Mutations in an antibody Fv modelled against a Eubacteriales DNA-packaging protein

The target is a DNA-packaging protein from Eubacteriales, or possibly one domain of it: MLEKIKLSMRITHNKLDYDISANIDACLCDLTRVGVVTAEKENDPLIIKSAELYCKWQYNYDGGAERYERAYVALRDSLSLCGDYNAK

The starting Fv, with heavy chain (HC) and light chain (LC) each numbered sequentially, is: VH: QVQLVQSGAEVKKPGSSVKVSCKASGGTLNEYPIGWVRQAPGQGLEWVGSVFPFRGSTNYARKFQGRVTITADKSSNIAYMELTSLRFEDTAVYYCARRERHKLGPGQGVRDQGMGVWGQGTTVTVSS VL: QSALTQPPSASGSPGQSVTISCTGTYNDGGDLDYVSWYQQHAGKVPKLMIFEVSKRPSGVPDRFSGSKSGNTASLTVSGLQAEDEADYYCSSIDLKDFAIVFGGGTKLTVL

Computed backbone of the complex, before any changes:
């Protein structure tokens, strides 16, 4: 997951790796808070996409923090309503 | 604010194991890296290992690899450190600490802020 | 005996400034962009004084400052007060394996 997020943000160095690793946990925690099942889904394309949007939001990627926040929230809330991703 | 409360002092024999708990109150552990740091009598701070609690990812100091297990229970807000095959030199105060994360300002991202919250420490004494 | 080298002691008179160094070795020093500094009074738990090289947590006086140059981070305590007498530890993060590194500590004496 970390390397995919770095690739999407065009990061080629390791200076943010510790911070991104902590933000992945924060993202998964927020997904779980709204009822998204994240256990064993760290390789799931939509869970990875959620973390990419979360990190682009948190680090103001290309100056687009507000746009990425809205996109993250929209995806998160959509997943909470999807039978393949929500808790029973 | 958040406090970390550790389990009580322990006296152990060589070759045994100890499991120290670290419970957060007034806050959560789940989205913060949790480190374990020990201090032998008259000595400096020594990192034992860390956990990213939500995913359970762990990192251990090389000298403890194979003897230490660090875990976190997301539902109870408790982190644990278990050290096995105890030796006399494992006598120390063991601290848990939460690494803080804080926004630096609008649009500046979230960066690690070091070990800002420490438990009170747990004295582990290894004696025969 | 950590990968971060600190002088074992430092001293100054009240009102003076003291600088404590923290030098990383090639493979063991960690990334100095993550340097944090901890104050520990005798018998007490460590307290975070500086993070990210030079930033202060809320409640830490501005007479505590941090910097780095090359492979050395520094903590400067200006306007020394008696209560500044403590042990001071630097710490960093090895970004290859996320290992946390501590310096050996510096005992600061206020004369």

All structures and outcomes come from computational prediction, and none has been tested experimentally.

The first mutant combines HC E31F, in CDR-H1, with LC F98S, in CDR-L3. In the parent, E31 rests on target A26, and F98 on target D17, Y18 and S21. Introducing the pair is predicted to lower binding sharply. The complex cannot be modelled reliably, though serine would plausibly leave bare the surface that the LC ring covered.

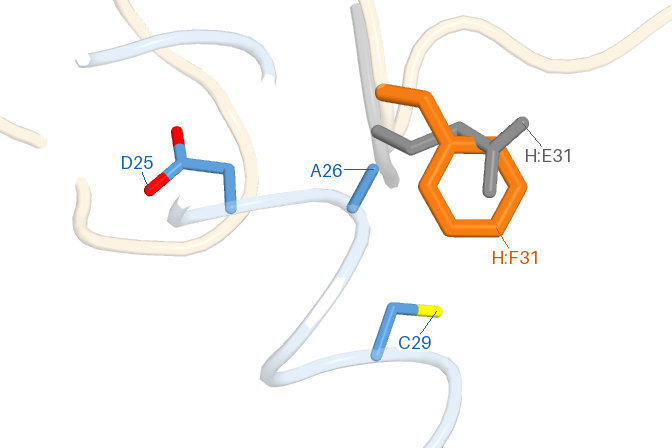
HC E31F near target D25, A26 and C29, with the old side chain gray, the new one orange and target residues blue. Throughout, dashed lines are the polar contacts of just the one model drawn; the text counts only contacts that most of the models share.

HC R101S and D112N, both in CDR-H3, are tested with LC L95K. R101 hydrogen-bonds to target N23, D112 contacts target Y18 and D19, and L95 lies against target N14 and K15. For this mutant, the modelled interface binds far worse. No dependable arrangement emerges, so repulsion between the new lysine and target K15 is only a possibility.

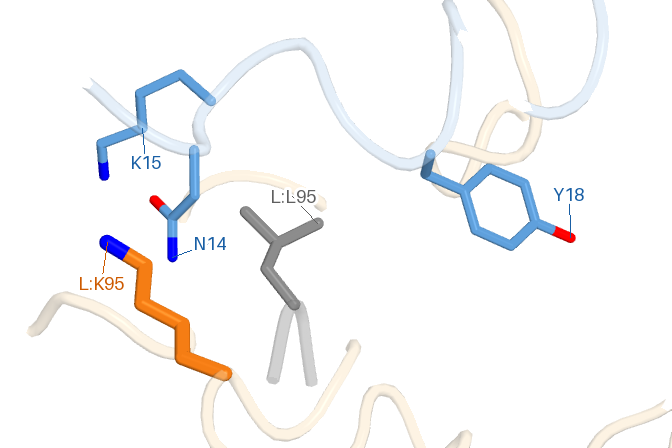
LC L95K overlaid on the parent pose, near target N14, K15 and Y18.

HC E31Y and LC I93N replace residues touching target A26 and Y18, respectively. The pair is notable because it is predicted to impair binding severely. The binder's placement is uncertain, but polar asparagine may be a poor partner for the Y18 ring.

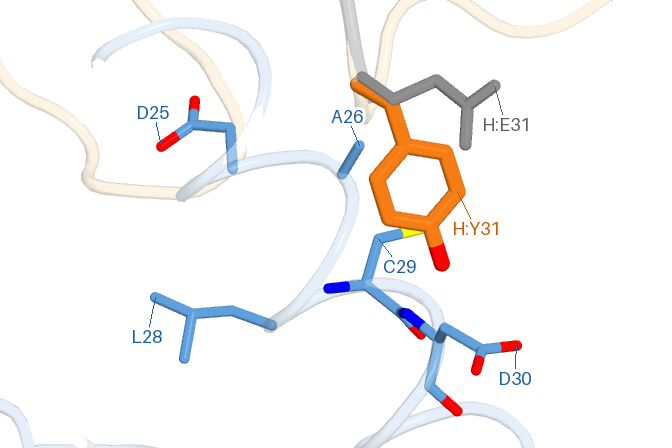
HC E31Y overlaid on the parent pose, near target D25, A26 and C29.

HC E31F returns, now with HC P33K and, in CDR-H2, F54L. E31 touches target A26, P33 touches target Y18 and A22, and F54 covers target D25, L28, C29 and T32, with a backbone hydrogen bond to D25. Introducing these mutations is predicted to raise binding, and all are carried into the new parent.

F31 and L54 both settle on target C29 and T32, L54 also retains L28, and K33 only grazes D25. HC F52 moves from target Y18, S21 and A22 to D25, while HC R55 gains a salt bridge to target E42. The loops seem to regroup around a largely nonpolar helical patch that suits hydrophobic side chains. No single mutation can be credited, and the earlier result with E31F suggests that its value depends on context.

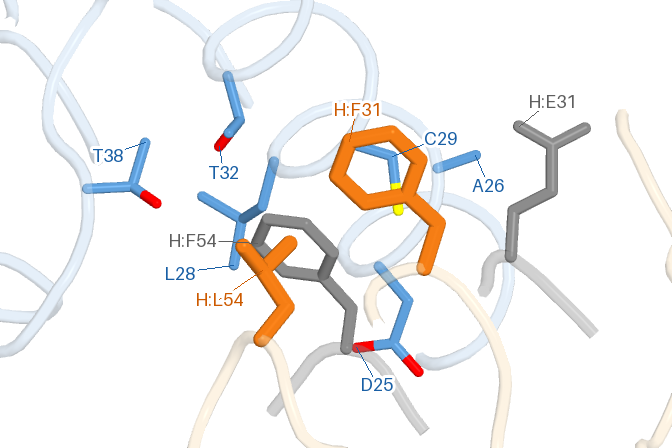
HC F54L and E31F near target L28, C29 and T32.

HC F31I alters a contact with target C29 and T32, and LC I93F one with target Y18. For this mutant, predicted binding is far worse, and no trustworthy complex is obtained. Both positions remain hydrophobic, so shape may matter at one or both.

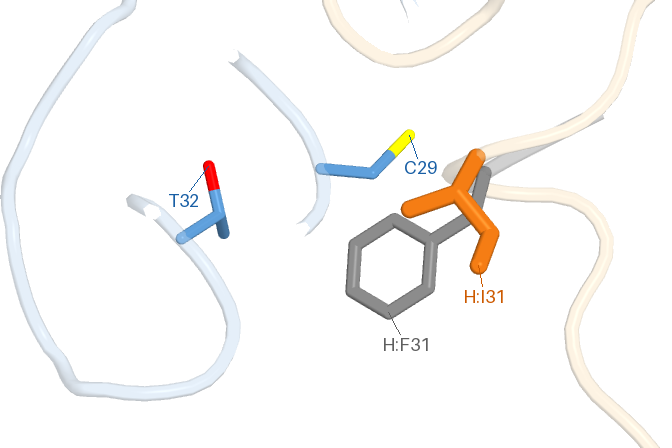
HC F31I overlaid on the parent pose, near target C29 and T32.

Next come HC F31T and R101P. F31 covers target C29 and T32, while R101 now only brushes target A22, D25, A26 and C29. The combination is of interest because it greatly impairs modelled binding. T31 keeps C29 but not T32, and P101 makes no persistent contact, although HC K33 gains a salt bridge to target D25. Threonine probably covers too little of the patch, and proline may distort CDR-H3.

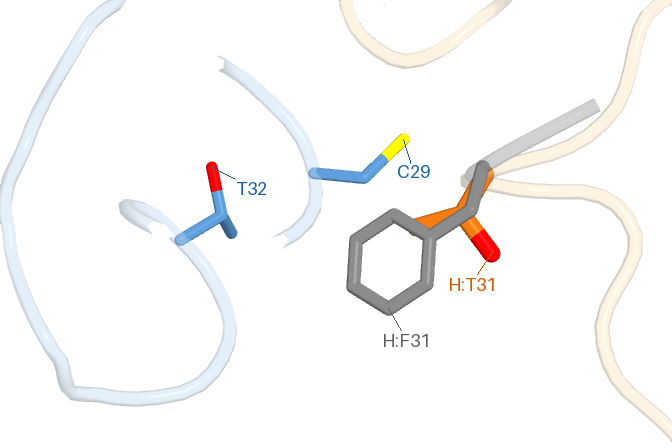
HC F31T near target C29 and T32.

HC R101S and G109P are combined with LC F98I. R101 skims the helix around target A26, G109 shares a backbone hydrogen bond with target Q58, and F98 contacts target D17 and Y18. Introducing this set is expected to lower binding substantially. S101 has no stable contact, I98 keeps only Y18, and LC L95 comes to lie on Y18. P109 rests against target Q58 and Y59 without the hydrogen bond, a potentially costly loss consistent with proline's lack of a backbone NH.

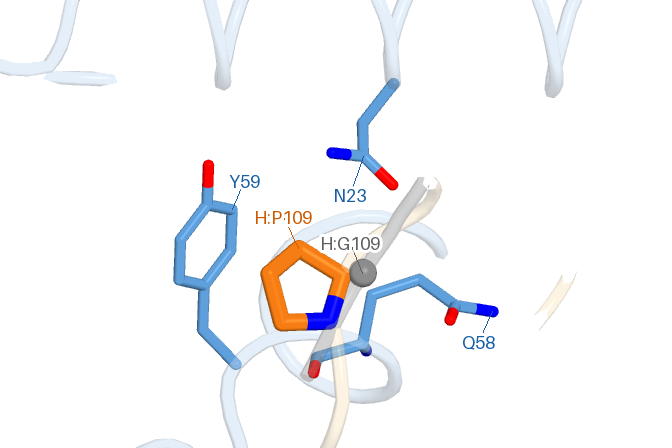
HC G109P near target N23, Q58 and Y59.

Another mutant carries HC R99Q, HC R101Y and LC F98K. R99 hydrogen-bonds to target Y18, R101 lightly touches the helix around target A26, and F98 lies on target D17 and Y18. Here the modelled interface binds worse. Q99 only grazes Y18, Y101 finds no lasting partner, and K98 merely brushes target L2 and D17. Reduced coverage of Y18 may be responsible.

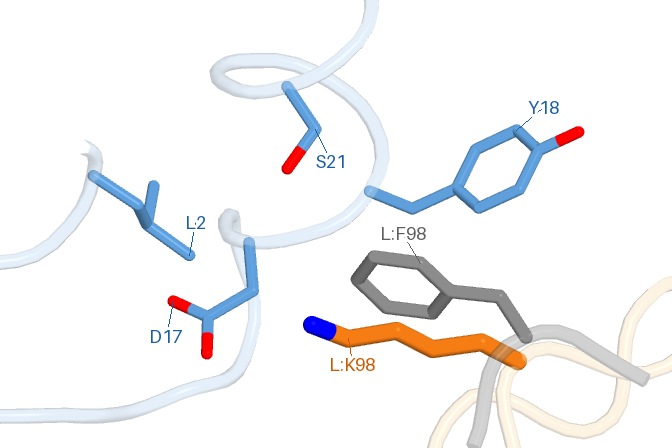
LC F98K near target L2, D17, Y18 and S21.

HC F31I and F52V replace neighbouring rings, F31 on target C29 and T32 and F52 on target D25 and C29. This pair is notable for a large predicted loss of binding. The model cannot place the binder with confidence; shorter, branched side chains may leave C29 poorly covered.

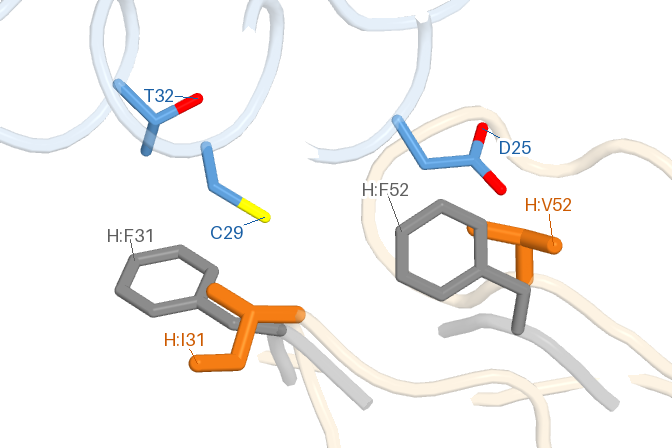
HC F31I and F52V near target D25, C29 and T32.

LC Y34R, in CDR-L1, is paired with LC I100T. Y34 lies against target Y18 and D19 and hydrogen-bonds to D19, whereas I100 has no consistent target contact. Introducing the pair is predicted to raise binding, and this mutant becomes the parent.

R34 keeps the Y18 contact, forms a salt bridge with D19 and hydrogen-bonds to the target K15 backbone. T100 stays out of contact. HC K103 gains a hydrogen bond to target Q58, while HC R99 loses its bond to Y18. Charge pairing with D19 is the likeliest explanation, although an indirect effect of T100 cannot be excluded.

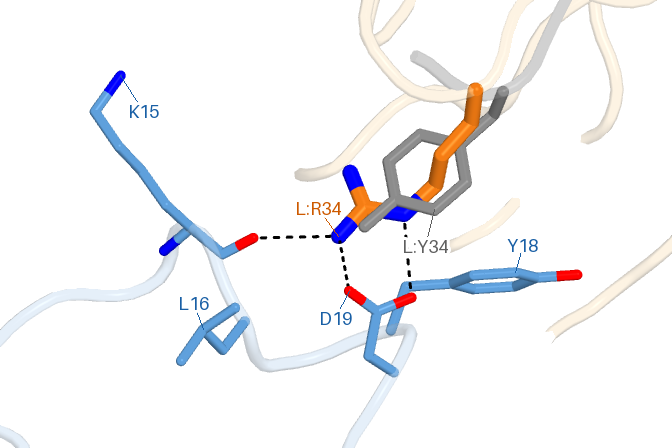
LC Y34R near target K15, Y18 and D19.

LC L95E and F98R place charges in CDR-L3, where L95 grazes target Y18 and F98 rests on target D17 and Y18. For this mutant, the interface is predicted to bind worse. E95 makes only glancing contacts, R98 hydrogen-bonds to target S21, and LC R34 loses its bond to target K15. The new polar contact apparently cannot replace the ring's broad surface.

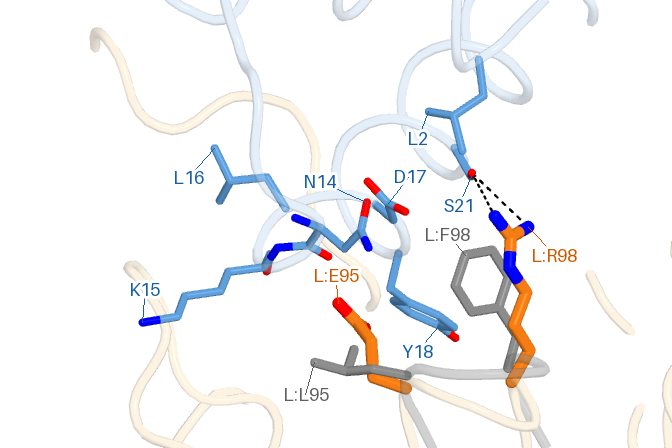
LC F98R and L95E near target K15, D17, Y18 and S21.

HC F31S and L54H are tested with LC I93M. F31 and L54 share target C29 and T32, L54 also reaches L28, and I93 touches target Y18. The set stands out for severely impairing predicted binding. The binder shifts: S31 only brushes target Y18, H54 has no stable contact, and M93 grazes target D19. Contacts with target K15, A26 and Q58 are also lost. Making both HC residues polar probably removes an anchor.

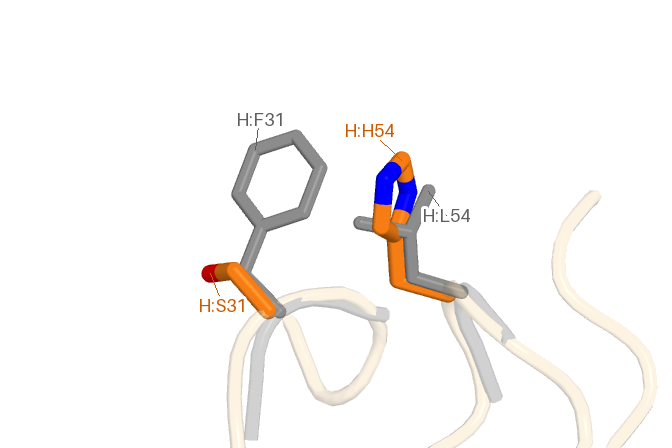
HC L54H and F31S, with the parent overlaid on the mutant's pose.

HC F31E restores the starting residue at the contact with target C29 and T32, and HC R101L replaces the arginine skimming the helix around target A26. Introducing both is expected to lower binding sharply. E31 retains only C29, L101 has no persistent contact, and HC F52 leaves C29. At target Q58, a backbone bond from HC Q108 appears and the bond from HC K103 disappears. Glutamate likely suits the nonpolar patch poorly, though the loss of R101 may contribute.

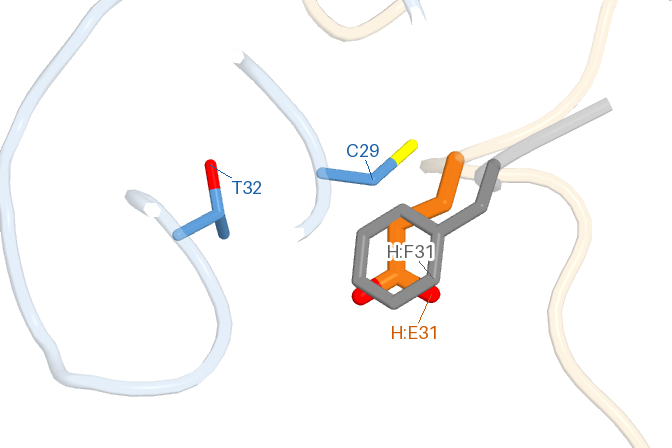
HC F31E near target C29 and T32.

HC R101G, G107L and V110S all fall in CDR-H3. R101 brushes the helix around target A26, G107 grazes target Q58, Y59 and N60, and V110 contacts target N23 and A26, with a backbone hydrogen bond to N23. For this mutant, computed binding is far worse. No reliable complex is found; moving a glycine could reshape the loop, and serine offers A26 little nonpolar surface.

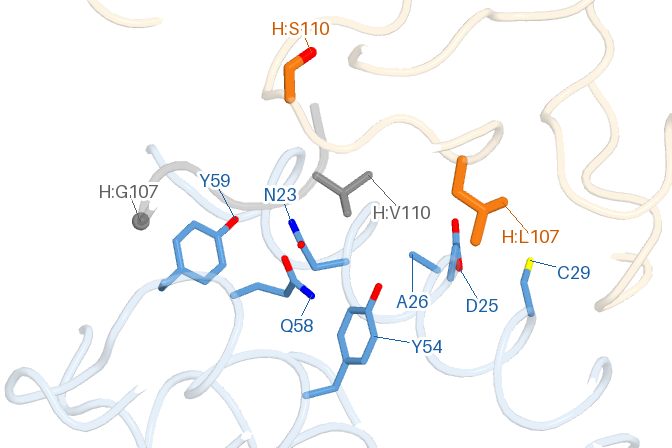
HC V110S and G107L overlaid on the parent pose, near target N23, A26, Q58 and Y59.

HC R99M and V110I change a residue that only grazes target Y18 and one that sits on target N23 and A26. The pair is of interest because it improves predicted binding, and both mutations are kept.

I110 preserves the backbone bond to N23 and the A26 contact, and reaches target Y54 and Q58. M99 has no steady partner. HC R101 settles on A26, while HC D112 trades its earlier Y18 contacts for a backbone hydrogen bond and approaches the like-charged target D25. LC R34 loses its bond to target K15. Isoleucine's extra carbon plausibly fills space between the target helices, but its effect is not separated from that of R99M.

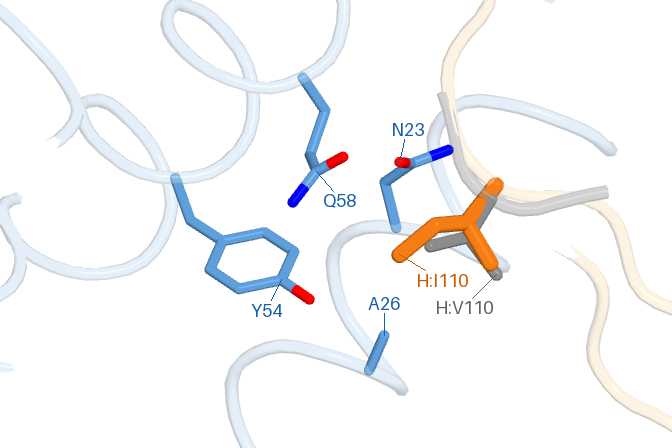
HC V110I near target N23, A26, Y54 and Q58.

This mutant is the best overall and is predicted to bind far better than the starting Fv, with a confidently modelled interface. It carries HC E31F, P33K, F54L, R99M and V110I, and LC Y34R and I100T: VH: QVQLVQSGAEVKKPGSSVKVSCKASGGTLNFYKIGWVRQAPGQGLEWVGSVFPLRGSTNYARKFQGRVTITADKSSNIAYMELTSLRFEDTAVYYCARMERHKLGPGQGIRDQGMGVWGQGTTVTVSS VL: QSALTQPPSASGSPGQSVTISCTGTYNDGGDLDRVSWYQQHAGKVPKLMIFEVSKRPSGVPDRFSGSKSGNTASLTVSGLQAEDEADYYCSSIDLKDFATVFGGGTKLTVL

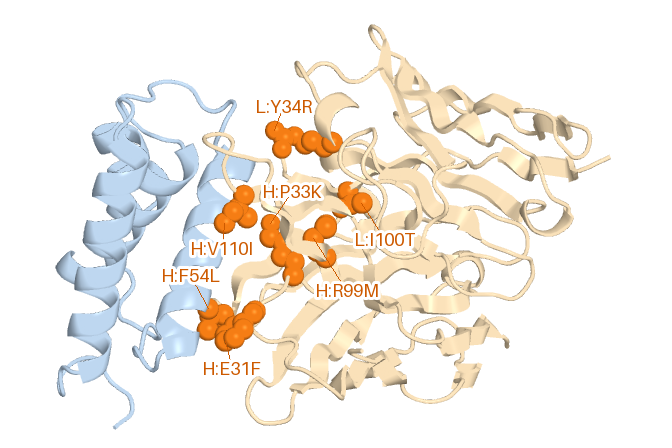
The final complex, with the target pale blue, the binder pale orange and side chains that differ from the start as orange spheres.

The predictions favor hydrophobic cover over target L28, C29 and T32, supplied by HC F31, F52 and L54, and a branched aliphatic residue at HC 110 between target A26 and Y54. Target Y18 is best flanked by nonpolar LC I93 and aromatic LC F98. Acidic residues call for arginine, with HC R55 pairing with target D25 and E42, and HC R111 and LC R34 with target D19. The backbones of HC G109, I110 and D112 hold CDR-H3 to target Q58, N23 and Y18.

The predictions disfavor smaller or polar residues at HC 31, proline at HC 109, and replacement of LC I93, LC F98 or HC R101, even though the light contacts of R101 do little to explain its apparent importance. Because every mutant carries several mutations, these preferences are inferences from combinations.